Reshaping a nanobody against an SH3b domain-containing protein

The binder covers a surface made mostly of strands and loops, where hydrophobic side chains lie among charged groups and exposed backbone. This surface belongs to an SH3b domain-containing protein from an unclassified Pseudoalteromonas.

Target sequence: MKRVVALLILLTSHAAISQQLDLGINFVNVDSLNVRELPNSNSKVVGKKIFRQGVDVLEYQGDWAKISFYNEGKVSMKWISASYLVKTRPDNKKNKYELNAIKEQIPRSSNEKAGYFLLYTEVVNGNFITLHERTSSASTGYTKTEFNCNTKQYRVLGYTERHIENIYFDDTPTNWAYSRQGSSKYDLINYVCSTKR

Starting nanobody: QVQLVESGGGLVQAGGSLRLSCAASGSISGARLMGWYRQAPGKQRELVAAIIGGVVLYYADSVKGRFTLSRDNAKNTVYLQMNSLKPEDTAVYYCNVNSDGSYWGQGTQVTVSS

In silico complex, binder last:
Amino acid sequence: MKRVVALLILLTSHAAISQQLDLGINFVNVDSLNVRELPNSNSKVVGKKIFRQGVDVLEYQGDWAKISFYNEGKVSMKWISASYLVKTRPDNKKNKYELNAIKEQIPRSSNEKAGYFLLYTEVVNGNFITLHERTSSASTGYTKTEFNCNTKQYRVLGYTERHIENIYFDDTPTNWAYSRQGSSKYDLINYVCSTKR
Amino acid sequence: QVQLVESGGGLVQAGGSLRLSCAASGSISGARLMGWYRQAPGKQRELVAAIIGGVVLYYADSVKGRFTLSRDNAKNTVYLQMNSLKPEDTAVYYCNVNSDGSYWGQGTQVTVSS
């Protein structure tokens, strides 16, 4: 009786594992995953991916996945262990956004008709990571932004008009930039730096 | 949701040229990756050419100097110009866009005869 249940679980697990090798977007299913120069566990570690982080899988070689990797203003191709990847983003009990609980309007210094709403903030290594919504009569978009309140430089970490859960991709941030007075980024930074520090 | 439709495949003699097109149902200007994969019978799907991070042009070593990837954001279309084609280039070619999800076309057959 117990062995029949275990056999069914193993069969479904093997089928799920074989489909786990699909190219495209996968998610890290471990707290920290080393990014390596070559597809082996002895090669140089060049970075890390974290739990639930999305990766663009370009190729598989055995148990290794080649991914696009952004570091210091450059995109390159590096390797991670494929055994820690899953096709569906894992649940995050620790980093849950409370999106609808705090929907603060960001004041605009322009006459743009769209509404801008702060949904989430956190501080990571002295910088703010924010999530905000832009809503107009035509569309709704979500932007994940990183910025420093001392330098006033920002970069965009992600954008989507579709499924908000996809905004957790951090694979290819924009370059650091200064916001222009009157821009939405200028207003976002000023609001957050004046009200959330 | 983004839908992708490939076109431009077919039968061509070795040394010939083809231009593949991938029309997207929505904007591709903000995609983290857009490009082309190919799969020959019995082989794994391999990356041929891509724009990564909006700026980095990647080409597989086997196609460098012969294939050119381009895009037209106004038409939401990605192109692969394939010159000096070889029988080894015979495969189904798939368009891929990674943005808020991973989107794939249905594929277009390229056959290069000797």
């Amino acid at each position: 009786m117990k062995r029949v249940v275990a056999l069914l679980i193993l069969l479904t697990s093997h089928a799920a594992i074989s489909q786990q090798l699909d190219l495209g977007i996968n998610f890290v299913n471990v707290d920290s995953l080393n990014v390596r120069e070559l597809p082996n566990s002895n090669s140089k570690v060049v970075g890390k991916k974290i739990f639930r982080q999305g990766v663009d899988v370009l190729e598989y070689q055995g148990d290794w996945a080649k991914i696009s990797f952004y570091n210091e203003g450059k995109v390159s191709m590096k390797w991670i262990s494929a055994s820690y990847l899953v096709k569906t983003r894992p649940d995050n009990k620790k980093n849950k956004y409370e999106l609808n609980a705090i929907k603060e309007q960001i004041p605009r210094s322009s006459n743009e008709k769209a509404g801008y709403f702060l949904l989430y903030t956190e501080v990571v290594n002295g910088n703010f990571i924010t999530l905000h919504e832009r809503t107009s009569s035509a569309s709704t978009g979500y932007t994940k932004t990183e910025f420093n309140c001392n330098t006033k430089q920002y970069r965009v970490l992600g954008y989507t008009e579709r499924h908000i859960e996809n905004i957790y991709f951090d694979d290819t941030p924009t370059n650091w930039a200064y916001s222009r007075q009157g821009s939405s980024k200028y207003d976002l930074i000023n609001y957050v730096c004046s009200t959330k520090r | 949701q983004v839908q992708l439709v490939e076109s431009g495949g077919g039968l061509v003699q070795a040394g010939g040229s083809l231009r593949l097109s991938c029309a997207a149902s929505g904007s591709i200007s903000g995609a983290r990756l857009m490009g082309w994969y190919r799969q020959a019978p019995g082989k794994q799907r391999e990356l041929v050419a891509a724009i990564i991070g909006g700026v980095v042009l990647y080409y597989a070593d086997s196609v460098k100097g012969r294939f050119t990837l381009s895009r037209d954001n106004a038409k939401n279309t990605v192109y692969l110009q394939m010159n000096s084609l070889k029988p080894e280039d015979t495969a189904v070619y798939y368009c891929n866009v990674n943005s808020d999800g991973s989107y794939w076309g249905q594929g277009t057959q390229v056959t290069v005869s000797s």

All structures and outcomes here are computed, and none has been confirmed by experiment. Numbering runs sequentially along each chain and follows no antibody scheme. Residues belong to the binder unless marked as the target's. Each step makes one or more swaps in the reference, the best design so far, and is compared with it.

Problem: Ser102 in CDR3 grazes target Gly24 and Ile25. What does Ser102Asp do?

Solution: Predicted affinity falls sharply, and the variant cannot be placed reliably on the target. A carboxylate may be costly to strip of water beside this nonpolar stretch.

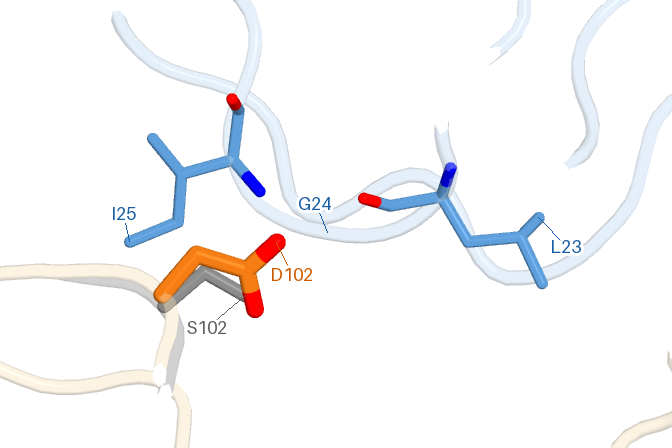
Ser102Asp is laid onto the reference pose, with the old side chain gray, the new one orange, and target Leu23, Gly24 and Ile25 blue. In every panel, a dashed line is a polar contact in that particular model; only those that persist from model to model count as bonds in the text.

Problem: In CDR1, Arg32 forms a salt bridge with target Asp56, and Leu33 brushes target Leu58. In CDR2, Gly53 has no steady partner, while Tyr58 rests on target Met77. How does Arg32Ile + Leu33Phe + Gly53Gln + Tyr58Val fare?

Solution: It is predicted to bind far more weakly. No dependable pose emerges, though losing both a charge pair and an aromatic contact is a plausible cause.

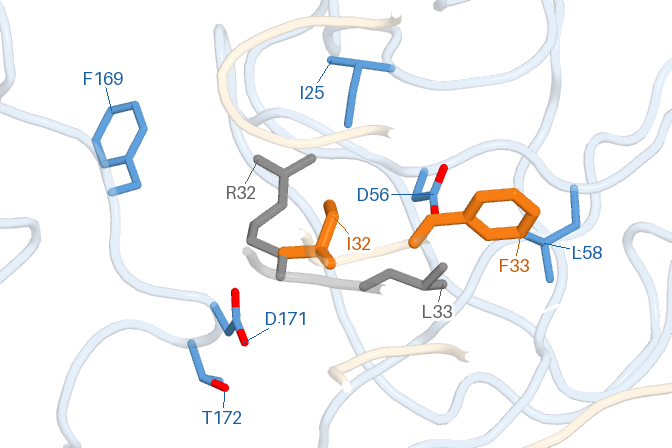
Arg32Ile + Leu33Phe is shown with target residues including Ile25, Asp56 and Leu58.

Problem: Arg32 lies against target Asp56 and pairs with its charge. What follows from Arg32His alone?

Solution: Predicted binding is greatly reduced, and the binder's placement becomes uncertain. Histidine is shorter and mostly neutral, so it probably cannot replace the salt bridge.

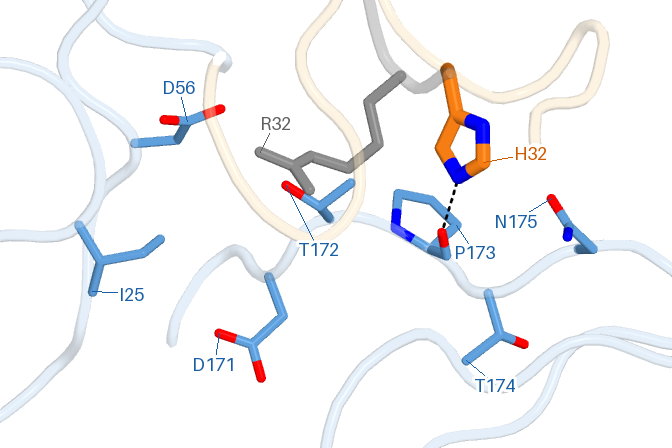
Arg32His appears with target residues including Ile25, Asp56 and Asp171.

Problem: Leu33 skims target Leu58, and Tyr58 meets target Met77. In CDR3, Ser99 lightly touches target Ile25 and Arg162, while Asp100 forms a salt bridge with that arginine and a backbone hydrogen bond to target Asn166. What comes of Leu33Ile + Tyr58Asp + Ser99Val + Asp100Glu?

Solution: Predicted affinity decreases steeply, leaving no trustworthy pose. Putting a charge against the target's methionine may hurt, but the four swaps cannot be separated.

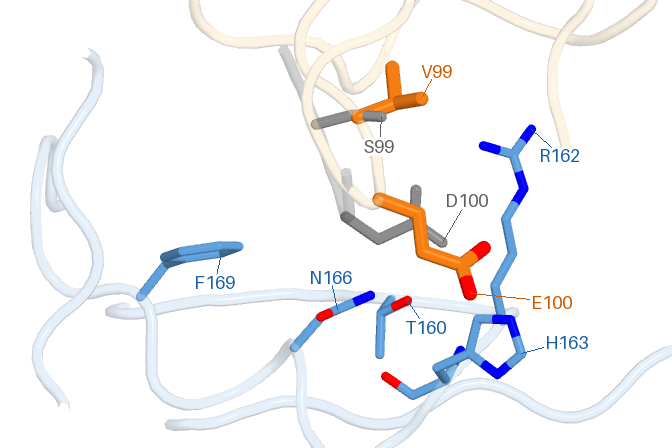
Ser99Val + Asp100Glu is overlaid on the reference pose near target Arg162, Asn166 and Phe169.

Problem: Val56 in CDR2 sits against target Val75. What is the effect of Val56Tyr?

Solution: Predicted affinity rises, and this variant becomes the reference. Tyrosine keeps the contact with target Val75 and adds a hydrogen bond to the backbone of target Gly73, so its longer reach and polar tip probably help. The pose also shifts, and Asp100 no longer presses against target Arg162.

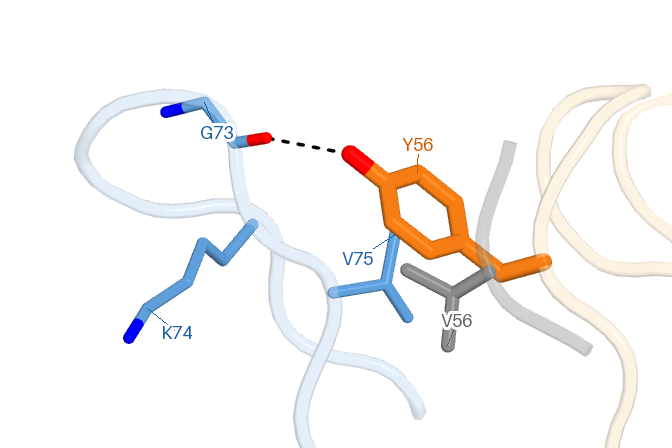
Val56Tyr is shown beside target Gly73, Lys74 and Val75.

Problem: Arg32 now pairs with target Asp56 and hydrogen-bonds to target Tyr168. Ile52 in CDR2 contacts target Ser68 and Val75, Tyr58 contacts target Met77, and Ser102 hydrogen-bonds to the backbone of target Ile25. What about Arg32Met + Ile52Val + Tyr58Ala + Ser102Val?

Solution: The set is predicted to destabilize the complex severely. Its pose is unresolved, but the loss of a charge, a hydroxyl and hydrophobic bulk could each contribute.

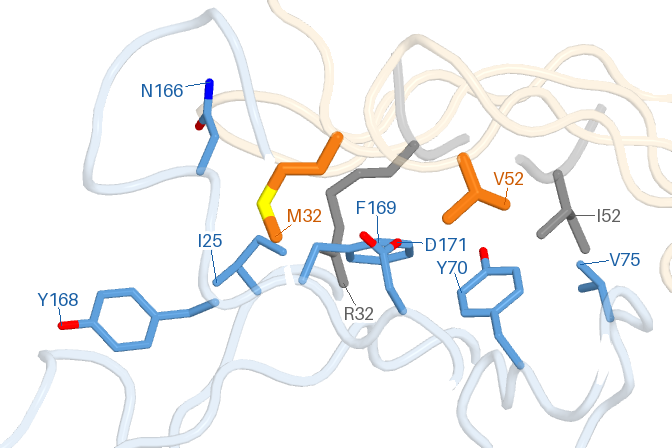
Arg32Met + Ile52Val appears with target residues including Ile25, Val75 and Tyr168.

Problem: Tyr58 leans on target Met77, and Ser102 bonds to the backbone of target Ile25. How does Tyr58Trp + Ser102Thr compare?

Solution: Predicted binding is improved, and both swaps are carried forward. Trp58 stays on target Met77, Thr102 keeps the hydrogen bond while fitting against target Gly24, and Arg32 gains contact with target Ile25. A broader ring and an extra methyl group may fill the interface better, though neither can be credited alone.

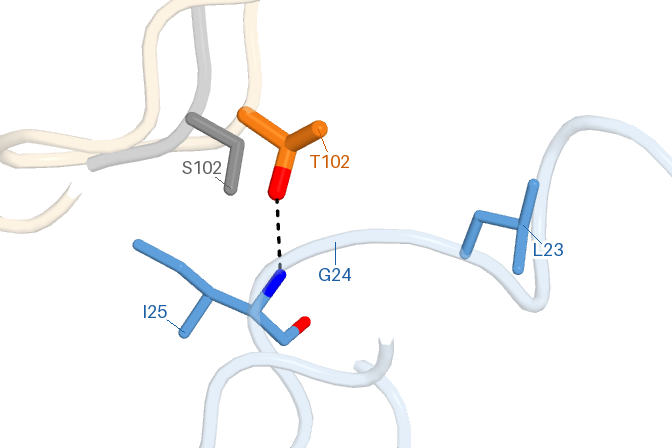
Ser102Thr is shown with target Leu23, Gly24 and Ile25.

Problem: Leu33 makes glancing contact with target Asp56 and Leu58, while Thr102 engages target Gly24 and the backbone of target Ile25. What does Leu33Asn + Thr102Ile do?

Solution: The variant is predicted to bind much more weakly and has no reliable pose. Isoleucine branches like threonine but lacks its hydroxyl, which may cost the hydrogen bond. The polar Asn33 could also be responsible.

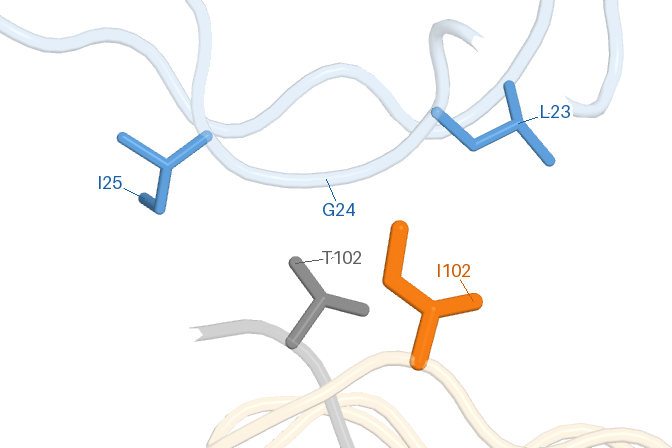
Thr102Ile is shown with target Leu23, Gly24 and Ile25.

Problem: In the current reference, Tyr56 touches target Val75 and hydrogen-bonds to that residue's backbone, while Thr102 holds to target Gly24 and Ile25. What happens with Tyr56Glu + Thr102Tyr?

Solution: Predicted affinity falls a long way, and no clear arrangement is found. Glutamate may suit the hydrophobic valine poorly, and tyrosine may be too large for position 102.

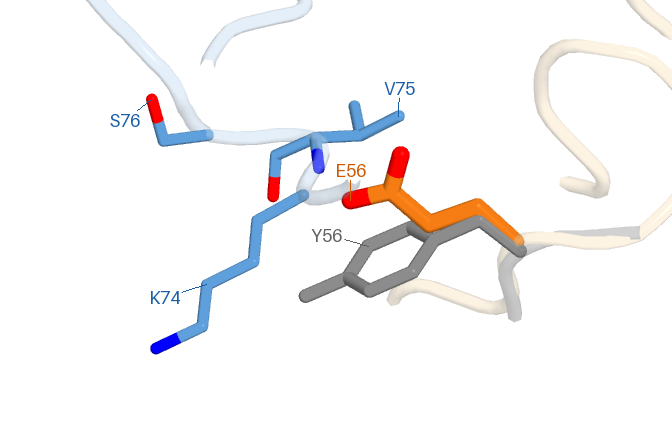
Tyr56Glu is laid onto the reference pose beside target Lys74, Val75 and Ser76.

Problem: Tyr56 has both close contact and a hydrogen bond with target Val75. How does Tyr56Ser fare by itself?

Solution: Predicted binding is strongly reduced. Serine still touches target Val75, but the hydrogen bond is gone, suggesting that a hydroxyl needs the ring's reach or bulk to be useful here.

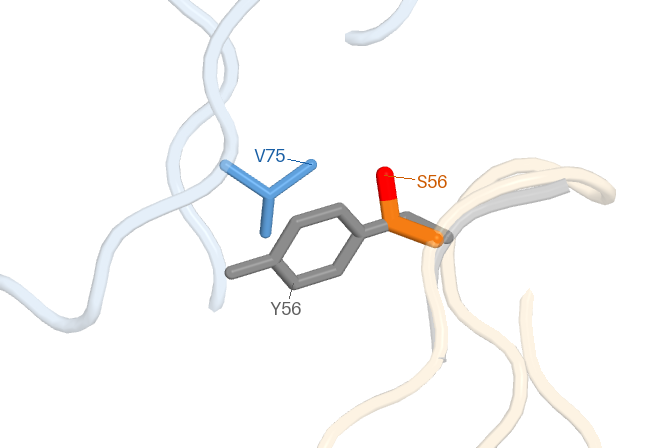
Tyr56Ser is shown beside target Val75, with the old binder laid onto the new pose.

Problem: Arg32 contacts target Ile25, pairs with target Asp56 and bonds to the backbone of target Gly54. Ile52 meets target Ser68 and Val75, Tyr56 shares that valine, and Trp58 covers target Met77. What results from Arg32Gly + Ile52Leu + Tyr56Ala + Trp58Tyr?

Solution: Predicted affinity decreases greatly, with no credible pose. Cutting back Arg32 and Tyr56 is the likely cause, given the earlier single swaps at both positions.

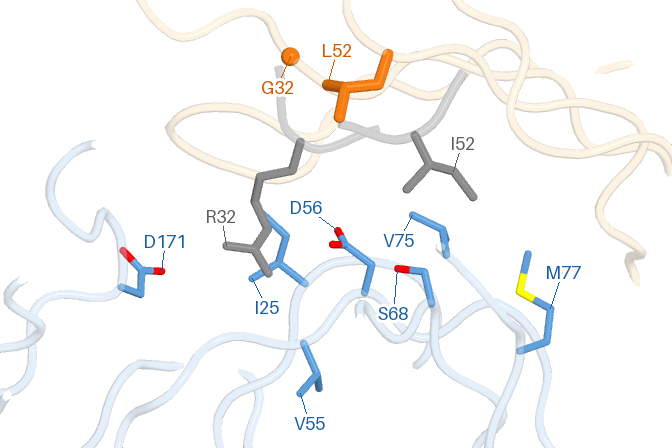
Arg32Gly + Ile52Leu is overlaid on the reference pose with target residues including Asp56, Ser68 and Val75.

Problem: Leu57 in CDR2 has no lasting contact with the target. What does Leu57Thr change?

Solution: Predicted binding is essentially unchanged, and the reference keeps leucine. Threonine finds no partner either, probably because this side chain points away from the interface.

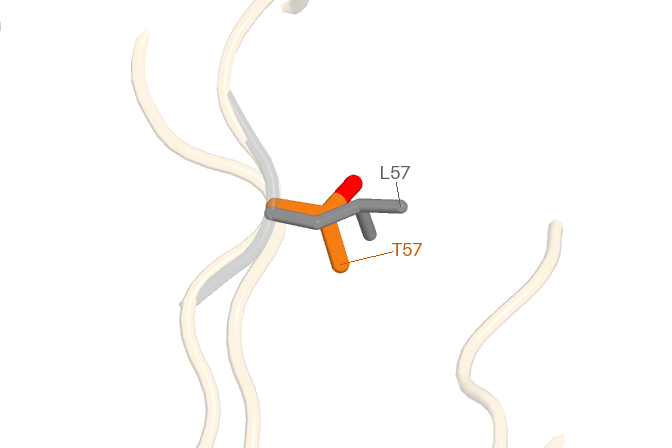
Leu57Thr is shown with no target residue near enough to draw.

Problem: Ser29 in CDR1 and Gly53 in CDR2 lack steady contacts, while Ser99 and Gly101 in CDR3 just reach target Ile25. What about Ser29Asp + Gly53Leu + Ser99Thr + Gly101Lys?

Solution: This variant is predicted to bind more tightly, and all four swaps enter the reference. Leu53 settles against target Tyr70, Asp29 remains free, and Thr99 and Lys101 only graze target Ile25. Asn98 in CDR3 trades its contact with target Ile25 for one with target Gly24. Leucine against an aromatic ring is an appealing explanation, but no variant isolates it.

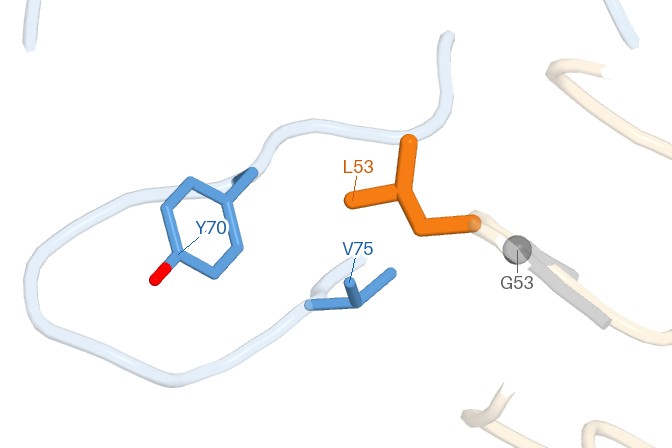
Gly53Leu appears with target Tyr70 and Val75.

Problem: Gly30 in CDR1 makes no consistent target contact. What does Gly30Asn bring?

Solution: Predicted affinity stays about level, so glycine remains. Asparagine also forms no steady contact, which probably explains the indifference.

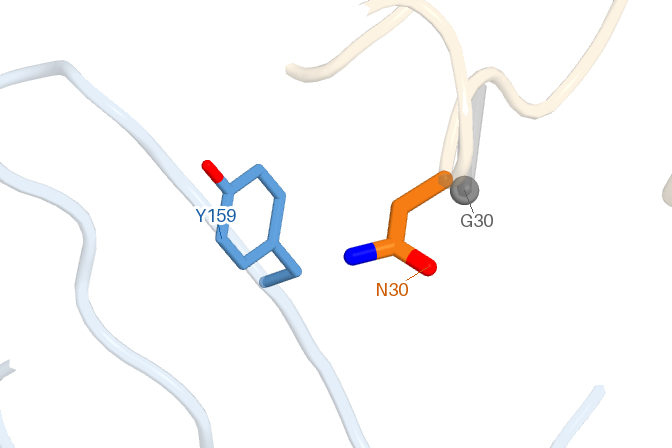
Gly30Asn is shown with target Tyr159, the old binder laid onto the new pose.

Problem: Asn98 touches target Gly24 and hydrogen-bonds to target Asp56. What is the effect of Asn98His?

Solution: The swap is predicted to destabilize the complex greatly. Histidine keeps both interactions and also presses on target Asp56, but Arg32 loses its contact and salt bridge with that residue, along with its bond to target Gly54. The larger ring seems to displace the arginine. New contacts from Arg32 to target Phe169 and from framework Tyr37 to the backbone of target Leu58 apparently do not compensate.

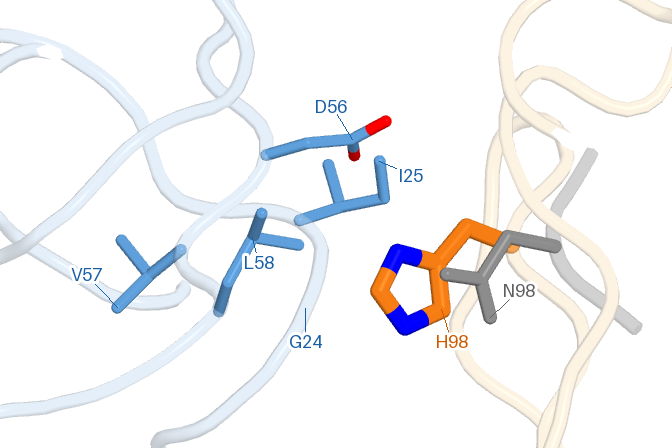
Asn98His appears with target residues including Gly24, Asp56 and Leu58.

Problem: Arg32 engages target Ile25, Gly54 and Asp56. Tyr56 now lies against target Tyr70 and Val75 and bonds to the backbone of target Gly73. Asp100 brushes target Ile25 and Phe27, and Thr102 meets target Gly24 and Ile25. How does Arg32Leu + Tyr56Arg + Asp100Glu + Thr102Gly fare?

Solution: Predicted binding is heavily reduced, and the pose is too uncertain to read. Removing the salt bridge, the aromatic ring and the threonine hydroxyl together probably leaves too few anchors.

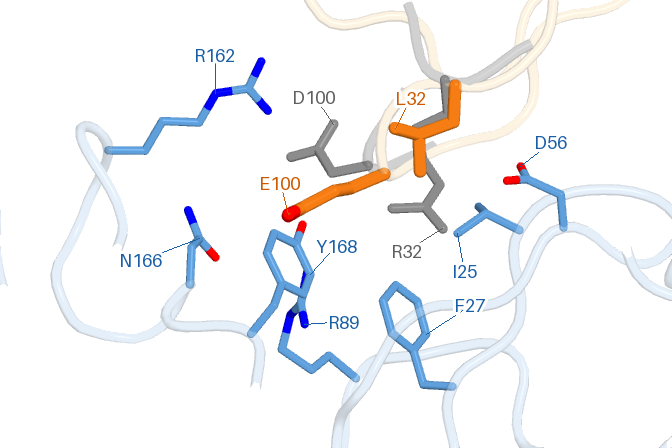
Arg32Leu + Asp100Glu is laid onto the reference pose with target residues including Ile25, Phe27 and Asp56.

The best design carries Ser29Asp + Gly53Leu + Val56Tyr + Tyr58Trp + Ser99Thr + Gly101Lys + Ser102Thr. It is predicted to bind far more tightly than the start, and its interface is modelled with confidence.

Final sequence: QVQLVESGGGLVQAGGSLRLSCAASGSIDGARLMGWYRQAPGKQRELVAAIILGVYLWYADSVKGRFTLSRDNAKNTVYLQMNSLKPEDTAVYYCNVNTDKTYWGQGTQVTVSS

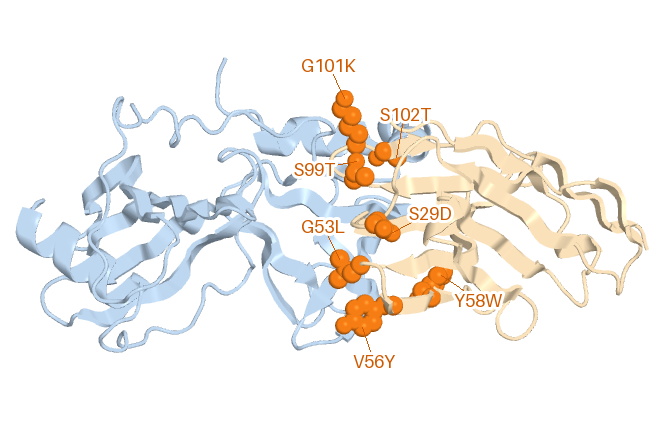
The whole final complex is shown with the target pale blue, the binder pale orange, and side chains that differ from the start as orange spheres.

The predictions favor a polar core of arginine at position 32 and a compact asparagine at 98, both engaging target Asp56. Nearby, they favor a small hydroxyl-bearing side chain at 102 that can bond to the backbone of target Ile25.

In CDR2 they favor hydrophobic and aromatic side chains, most clearly Tyr56, which covers target Tyr70 and Val75 and reaches the neighboring backbone. Ile52 on target Ser68 and Val75, Leu53 on target Tyr70 and Trp58 on target Met77 fit the pattern, although these positions change only in combined swaps. Leu33 adds contact with target Asp56. The untouched framework completes the interface, with Tyr37 and Trp104 on target Leu23, Leu47 on target Leu58, and Gln44 on target Gln20.

The predictions argue against replacing Arg32, shrinking Tyr56, putting an acid at 102, or enlarging position 98 at the expense of the salt bridge. The swaps tried at positions 30 and 57, which make no steady contact, offer no predicted gain.